# Shaping a minibinder against a universal stress protein

The target was a universal stress protein from Eggerthellaceae, or possibly one domain of it, and the binder was a 64-residue miniprotein.

Target sequence: MLYDNILVPYDGSESARAALAEALKFVRDDPTLTLRIVQIVDTEQLVINRLEAQGRTRETISSEEVHALFDSVVEEANKKLHEHIDSMLKGLMSRIIIEMLEETIPSEQIVAYADDHNCDIVVMGSRGLGALRGMLGSVSSYVLRHAEMPVLIVKQPSED

Starting binder: MKKVKLKILRDKYFATPKKGEVVDARKSPRFLGFDFYKIPAQFPDGTRGTLKIPADSKDVEVVE

The site combined a helical face of the target, running from Ser63 to His82, with the edge of a strand around Ile98 and Met100. Target Glu44, Val47 and Ile48 formed a neighbouring patch. Nothing was tested in an assay: all structures and effects on binding were computed. Each round altered the working design, the best binder so far, and was compared with it.

## The helical face and the strand edge

Round 1 made the changes K12Y/T47Y. Binder Lys12 had formed a hydrogen bond to target His67 and a salt bridge with Asp71, while binder Thr47 had hydrogen-bonded to Asn78 and His82. Predicted affinity decreased, and the starting design was retained. Tyr47 kept a bond to His82 and reached Asp86, but Tyr12 only grazed its partners. Losing the salt bridge may have been costly, although the two changes were not separated.

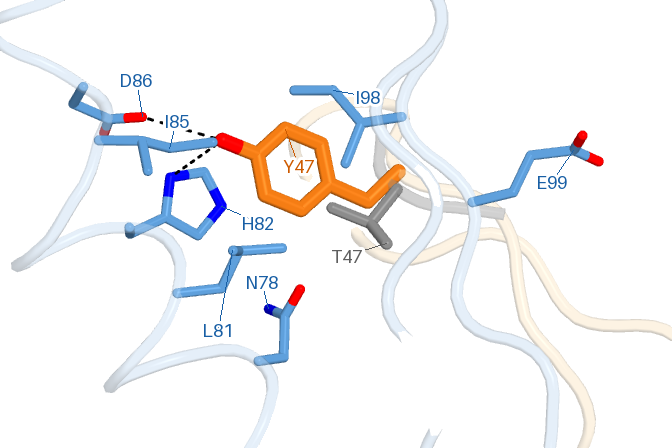
T47Y near target Asn78, His82, Asp86 and Ile98, with the old side chain gray, the new one orange and target residues blue. Only one of the repeated predictions is pictured each time, with dashes for its possible hydrogen bonds; the discussion ignores those that don't recur across predictions.

Round 2 tried F14Y/R48Y. Binder Phe14 had rested on target Glu75. Binder Arg48 had lain across Ile97 and Glu99, near the like charge of Arg95, with its backbone bonded to Ile98 and Met100. The modelled interaction was about as strong as before, and neither change was kept. Tyr48 preserved the strand contacts without the charge repulsion, while Tyr14 left Glu75, so a gain and a loss may have cancelled.

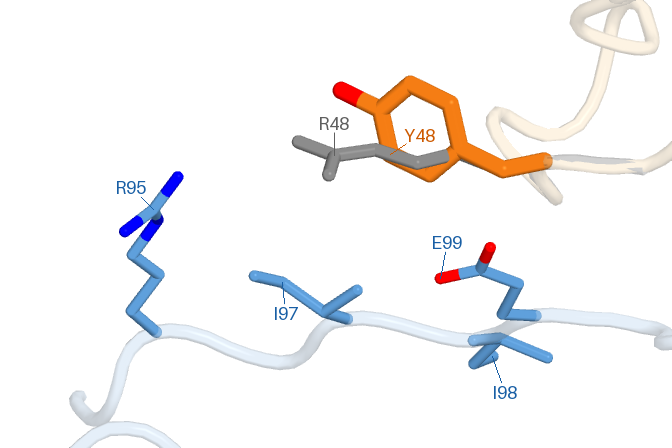
R48Y beside target Arg95, Ile97, Ile98 and Glu99.

In round 3, G49I replaced a glycine in binder strand 4 that had scarcely reached target Met100. Predicted affinity increased, and this became the working design. Ile49 packed against both Val74 and Met100, probably burying nonpolar surface between the target's helix and strand. Binder Lys52 also gained a salt bridge with Glu102.

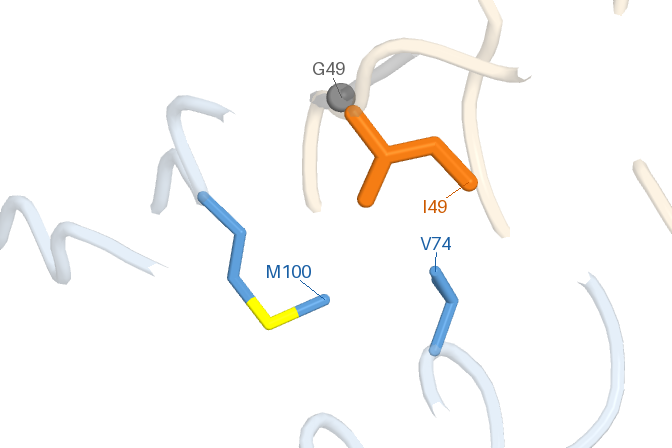
G49I with target Val74 and Met100.

Round 4 introduced F36W/F43M in strand 3. Binder Phe36 had covered target Val66 and Phe70, and Phe43 had touched Val74, Glu75 and Asn78. The modelled interaction grew stronger, so both changes were carried forward. Trp36 extended its reach to His67, Met43 retained only Asn78, and binder Tyr13 gained a hydrogen bond to Asp71. The broader indole ring is a plausible contributor, but neither change was tried alone.

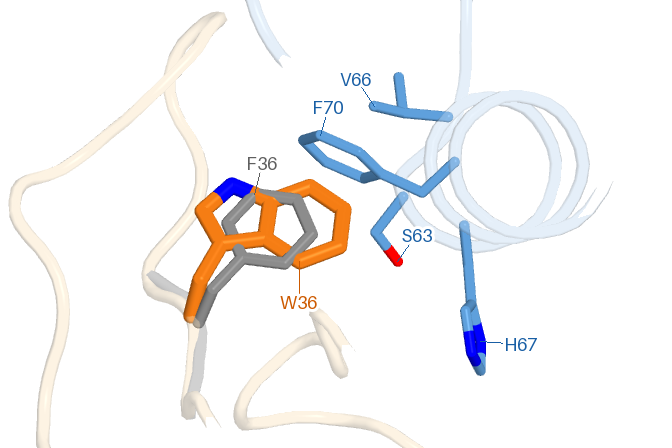
F36W against target Ser63, Val66, His67 and Phe70.

## The binder's loops

Round 5, D56S, shortened a binder side chain that had hydrogen-bonded to target Ser63. Predicted affinity held steady, and Asp56 stayed. Ser56 made only marginal contact, suggesting that this bond added little, as is common where water can compete for polar groups.

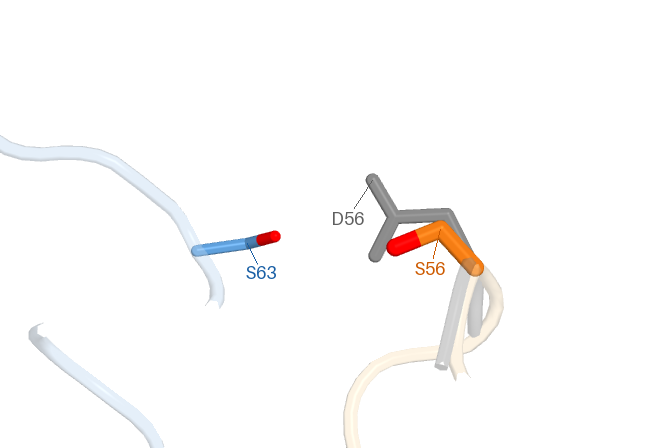
D56S next to target Ser63.

Round 6 tested Y13P. Binder Tyr13 had hydrogen-bonded to target Asp71 and leaned on Asp71 and Glu75. There was no clear shift in predicted affinity, and the working design stood. Pro13 hardly met the target, but binder Phe14 settled against both acidic residues and Lys12 bonded to His67, perhaps compensating.

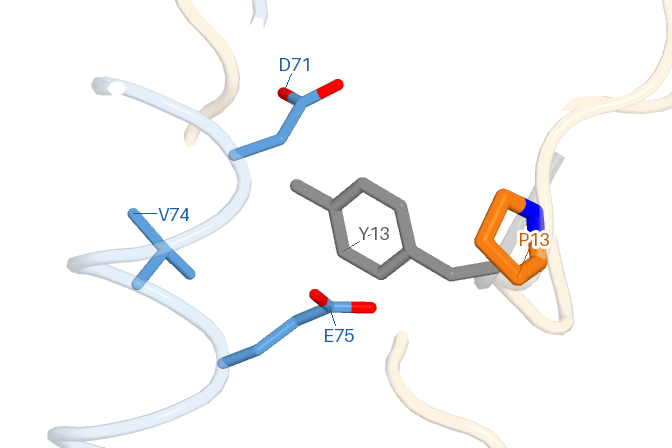
Y13P near target Asp71, Val74 and Glu75.

Round 7 combined I49A/P54A. Binder Ile49 had spanned target Val74 and Met100, and Pro54 had sat against Ser63 and His67. The modelled interaction was essentially unchanged, and the pair was set aside. Ala49 only brushed Met100, and Ala54 kept just His67. However, binder Leu51 now reached Val74, and Thr47 and Thr50 engaged Met100. Neighbours apparently could take over part of the isoleucine's role.

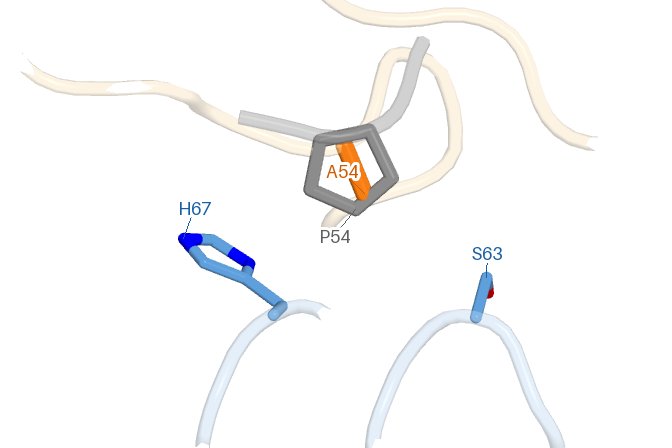
P54A beside target Ser63 and His67.

In round 8 the changes were L32E/G33M. Binder Leu32 had packed against target Val66, with Gly33 just within reach of Arg58. Predicted affinity fell sharply, and both were discarded. Neither new residue held a lasting contact, and the adjacent binder Phe31 lost Glu44, Val47 and Ile48. A charge in place of leucine, or the loss of glycine's backbone freedom, may have dislodged this loop.

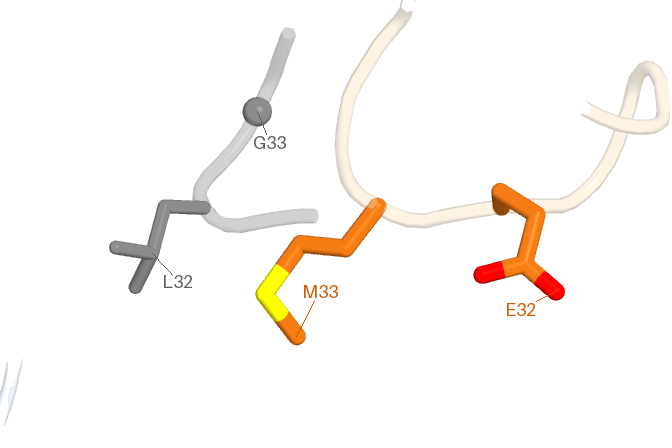
L32E/G33M, with the old binder laid onto the new pose and no target residue near enough to draw.

Round 9, F34Y, added a hydroxyl to a binder ring that had lain on target Ser62 and Ser63. The modelled binding strength stayed level, so Phe34 remained. Tyr34 kept that packing and hydrogen-bonded to the backbone of Ile61 and Ser63. These bonds may only have repaid the cost of taking the hydroxyl out of water.

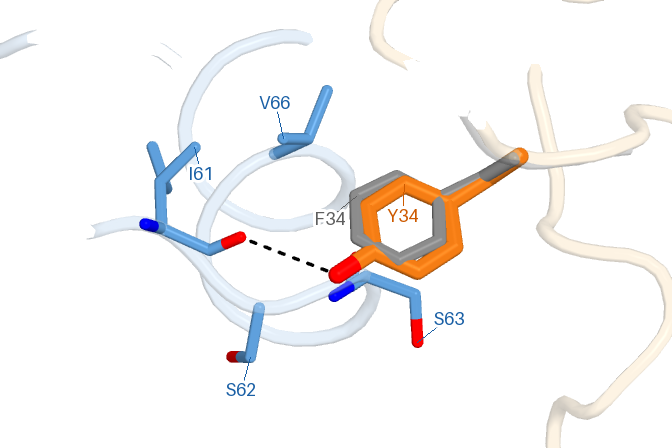
F34Y with target Ile61, Ser62, Ser63 and Val66.

Round 10 returned to position 13 with Y13P/P44F. Binder Tyr13 still contacted target Asp71 and Glu75, whereas binder Pro44 had no persistent partner. Predicted affinity rose, and both changes entered the working design. Neither new residue touched the target consistently, although binder Lys12 bonded to His67 and joined Phe14 in packing on Asp71. Because Y13P alone had been neutral, the gain probably required P44F, alone or in combination. The contacts did not explain how.

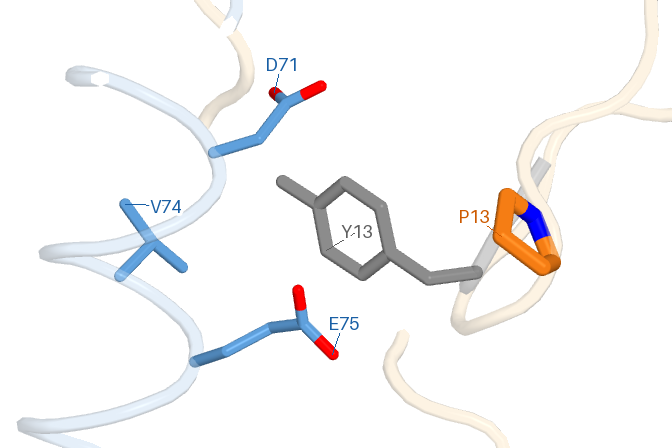
Y13P in the vicinity of target Asp71, Val74 and Glu75.

Round 11 used D56N to remove the charge from the binder residue bonded to target Ser63. This made little difference to predicted affinity and was not adopted. Asn56 kept the hydrogen bond. With the earlier serine, it suggested that neither charge nor bond mattered much here.

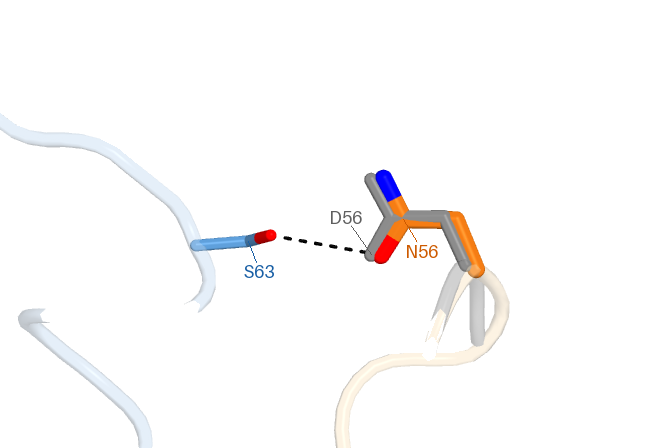
D56N alongside target Ser63.

## Side chains facing the acidic residues and the helix

Round 12 replaced two lysines, K38H/K52I. Binder Lys38 had touched target Glu102, and Lys52 had formed a salt bridge with Glu44 while lying against Phe70 and Glu102. The modelled interaction remained comparable, and the lysines stayed. His38 made little contact, and Ile52 preserved the packing without the bridge. Nonpolar bulk therefore seemed an adequate substitute for charge at position 52.

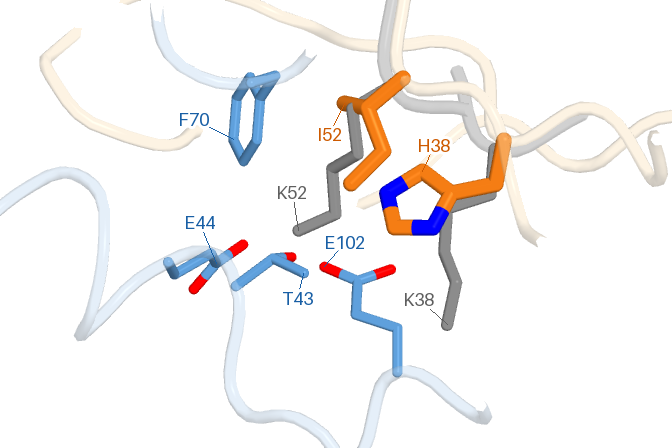
K52I/K38H among target Thr43, Glu44, Phe70 and Glu102.

Round 13 reversed two charges, K12D/E21R. Binder Lys12 had engaged target His67 and Asp71, while binder Glu21 had made no regular contact. Predicted affinity dropped, and the pair was rejected. Arg21 remained off the interface, but Asp12 placed a negative charge beside Asp71. Repulsion in place of a salt bridge was the likeliest cause, consistent with round 1, though Lys12 was never changed alone.

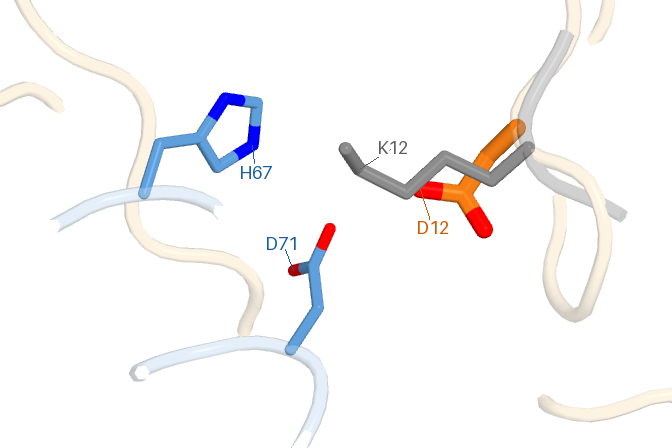
K12D facing target His67 and Asp71.

In round 14, F14R replaced the binder ring that lay over target Asp71 and Glu75. The modelled interaction weakened, so Phe14 was retained. Despite the nearby acids, Arg14 found no stable partner, and binder Met43 lost Glu75 and Asn78. Since tyrosine had been tolerated in round 2, this position seemed to suit an aromatic ring better than a flexible positive side chain.

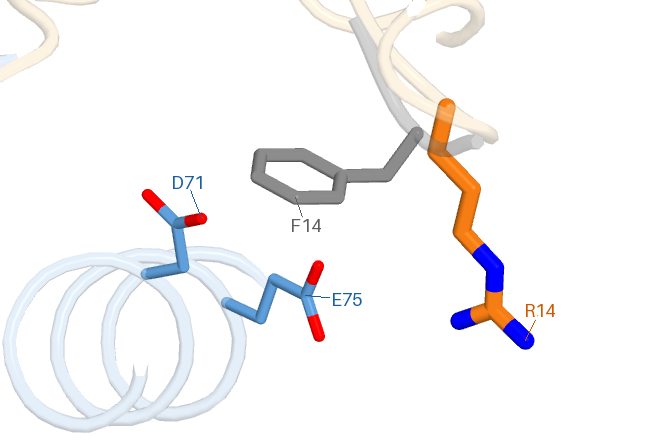
F14R near target Asp71 and Glu75.

Round 15 made I49V/I53H. Binder Ile49 had touched target Val74 and Met100, and Ile53 had rested on His67. Predicted affinity hardly moved, and the working design was left as it was. Both replacements kept those partners, and binder Leu51 again reached Val74. Position 49 appeared to accept nonpolar side chains of several sizes.

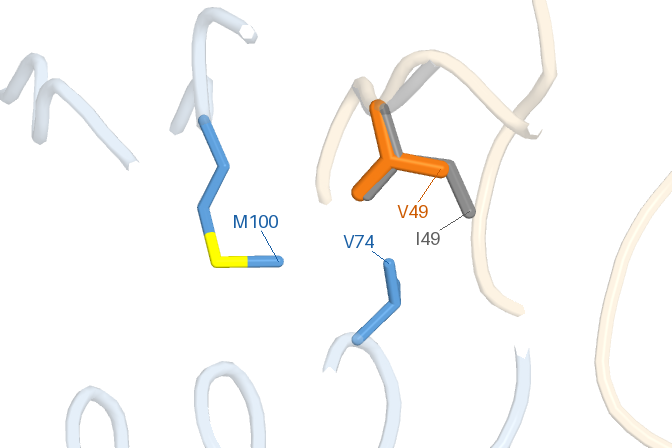
I49V with target Val74 and Met100.

## The patch around Phe70 and the strand pairing

Round 16 introduced F31K/M43S. Binder Phe31 had nestled among target Glu44, Val47, Ile48, Val66 and Phe70, and Met43 had touched Glu75 and Asn78. The modelled interaction became much weaker, and neither change was carried forward. Lys31 formed a salt bridge with Glu44 but lost the nonpolar partners, while Ser43 only skimmed Asn78. An ion pair probably could not replace the buried ring, although M43S may have shared the cost.

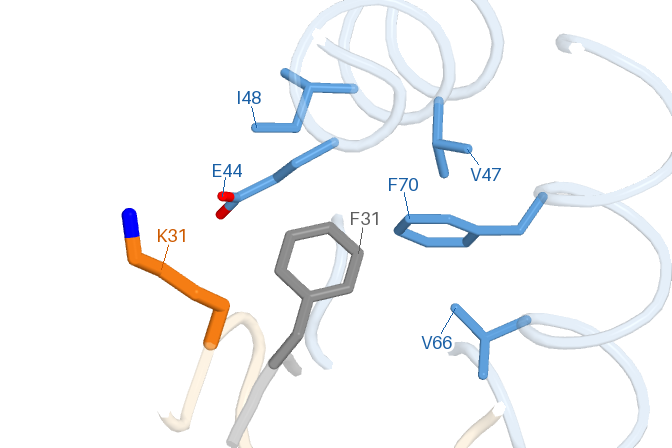
F31K amid target Glu44, Val47, Ile48, Val66 and Phe70.

Round 17 tested R48H. Binder Arg48 had paired through its backbone with target Ile98 and Met100, packed on Ile97 and Glu99, and sat near Arg36 and Arg95. Predicted affinity was much the same, so arginine stayed. His48 shed the like-charge contacts and Ile97 but kept the backbone bonds. As with tyrosine, the pairing seemed to matter more than the side chain.

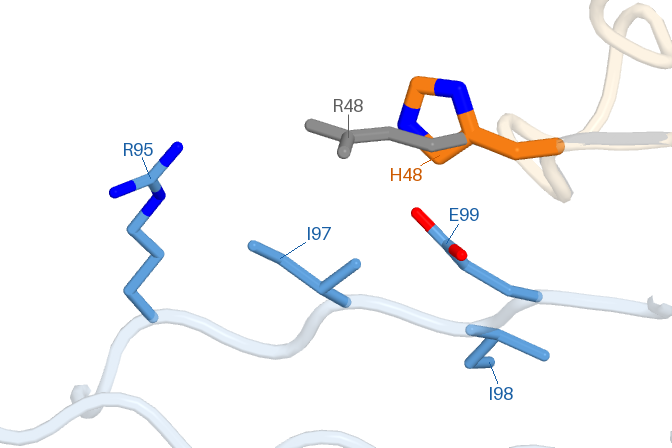
R48H beside target Arg95, Ile97, Ile98 and Glu99.

Round 18, F31W, enlarged the binder ring that sat among target Glu44, Val47, Ile48, Val66 and Phe70. The modelled interaction was neither clearly stronger nor weaker, and Phe31 was kept. Trp31 gave up Val66, held the other partners and hydrogen-bonded to Glu44. The patch appeared to accommodate either aromatic residue.

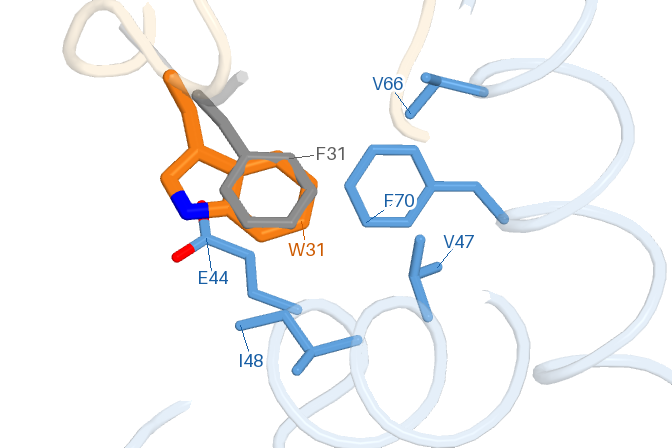
F31W within the patch of target Glu44, Val47, Ile48, Val66 and Phe70.

## What the target asks of a binder

The best design was the one from round 10, carrying Y13P/F36W/F43M/P44F/G49I. Its predicted affinity was far higher than that of the starting binder, and its interface was modelled with confidence.

Final binder: MKKVKLKILRDKPFATPKKGEVVDARKSPRFLGFDWYKIPAQMFDGTRITLKIPADSKDVEVVE

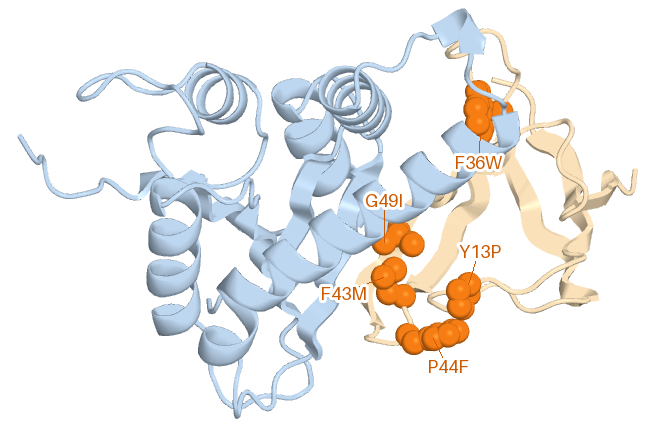
The whole final complex, with the target pale blue, the binder pale orange and side chains that differ from the start as orange spheres.

The predictions favored nonpolar cover for target Val47, Ile48, Val66 and Phe70: an aromatic residue at binder position 31, supported by Leu32, Gly33 and Trp36. Both large losses came when a charge entered the 31–33 loop, each time with a second change. Position 49 did better with isoleucine than glycine against target Val74 and Met100, though smaller nonpolar residues were tolerated in paired changes.

Along the helical face, the models favored binder Lys12 opposite target Asp71 and an aromatic ring at 14. An acid at 12 and arginine at 14 are best avoided. Binder Asp45 and Thr47 supplied hydrogen bonds to target Asn78 and His82, and the backbone at 48 paired with Ile98 and Met100, although these contributions were never isolated. Met43, Pro13 and Phe44 belonged to favored pairs without clear individual roles.

Binder positions 34, 38, 48, 52, 53, 54 and 56 tolerated the replacements tried. In these predictions, adding a hydrogen bond or salt bridge did not by itself secure a gain, and such bonds were a poor trade for the packing around target Phe70.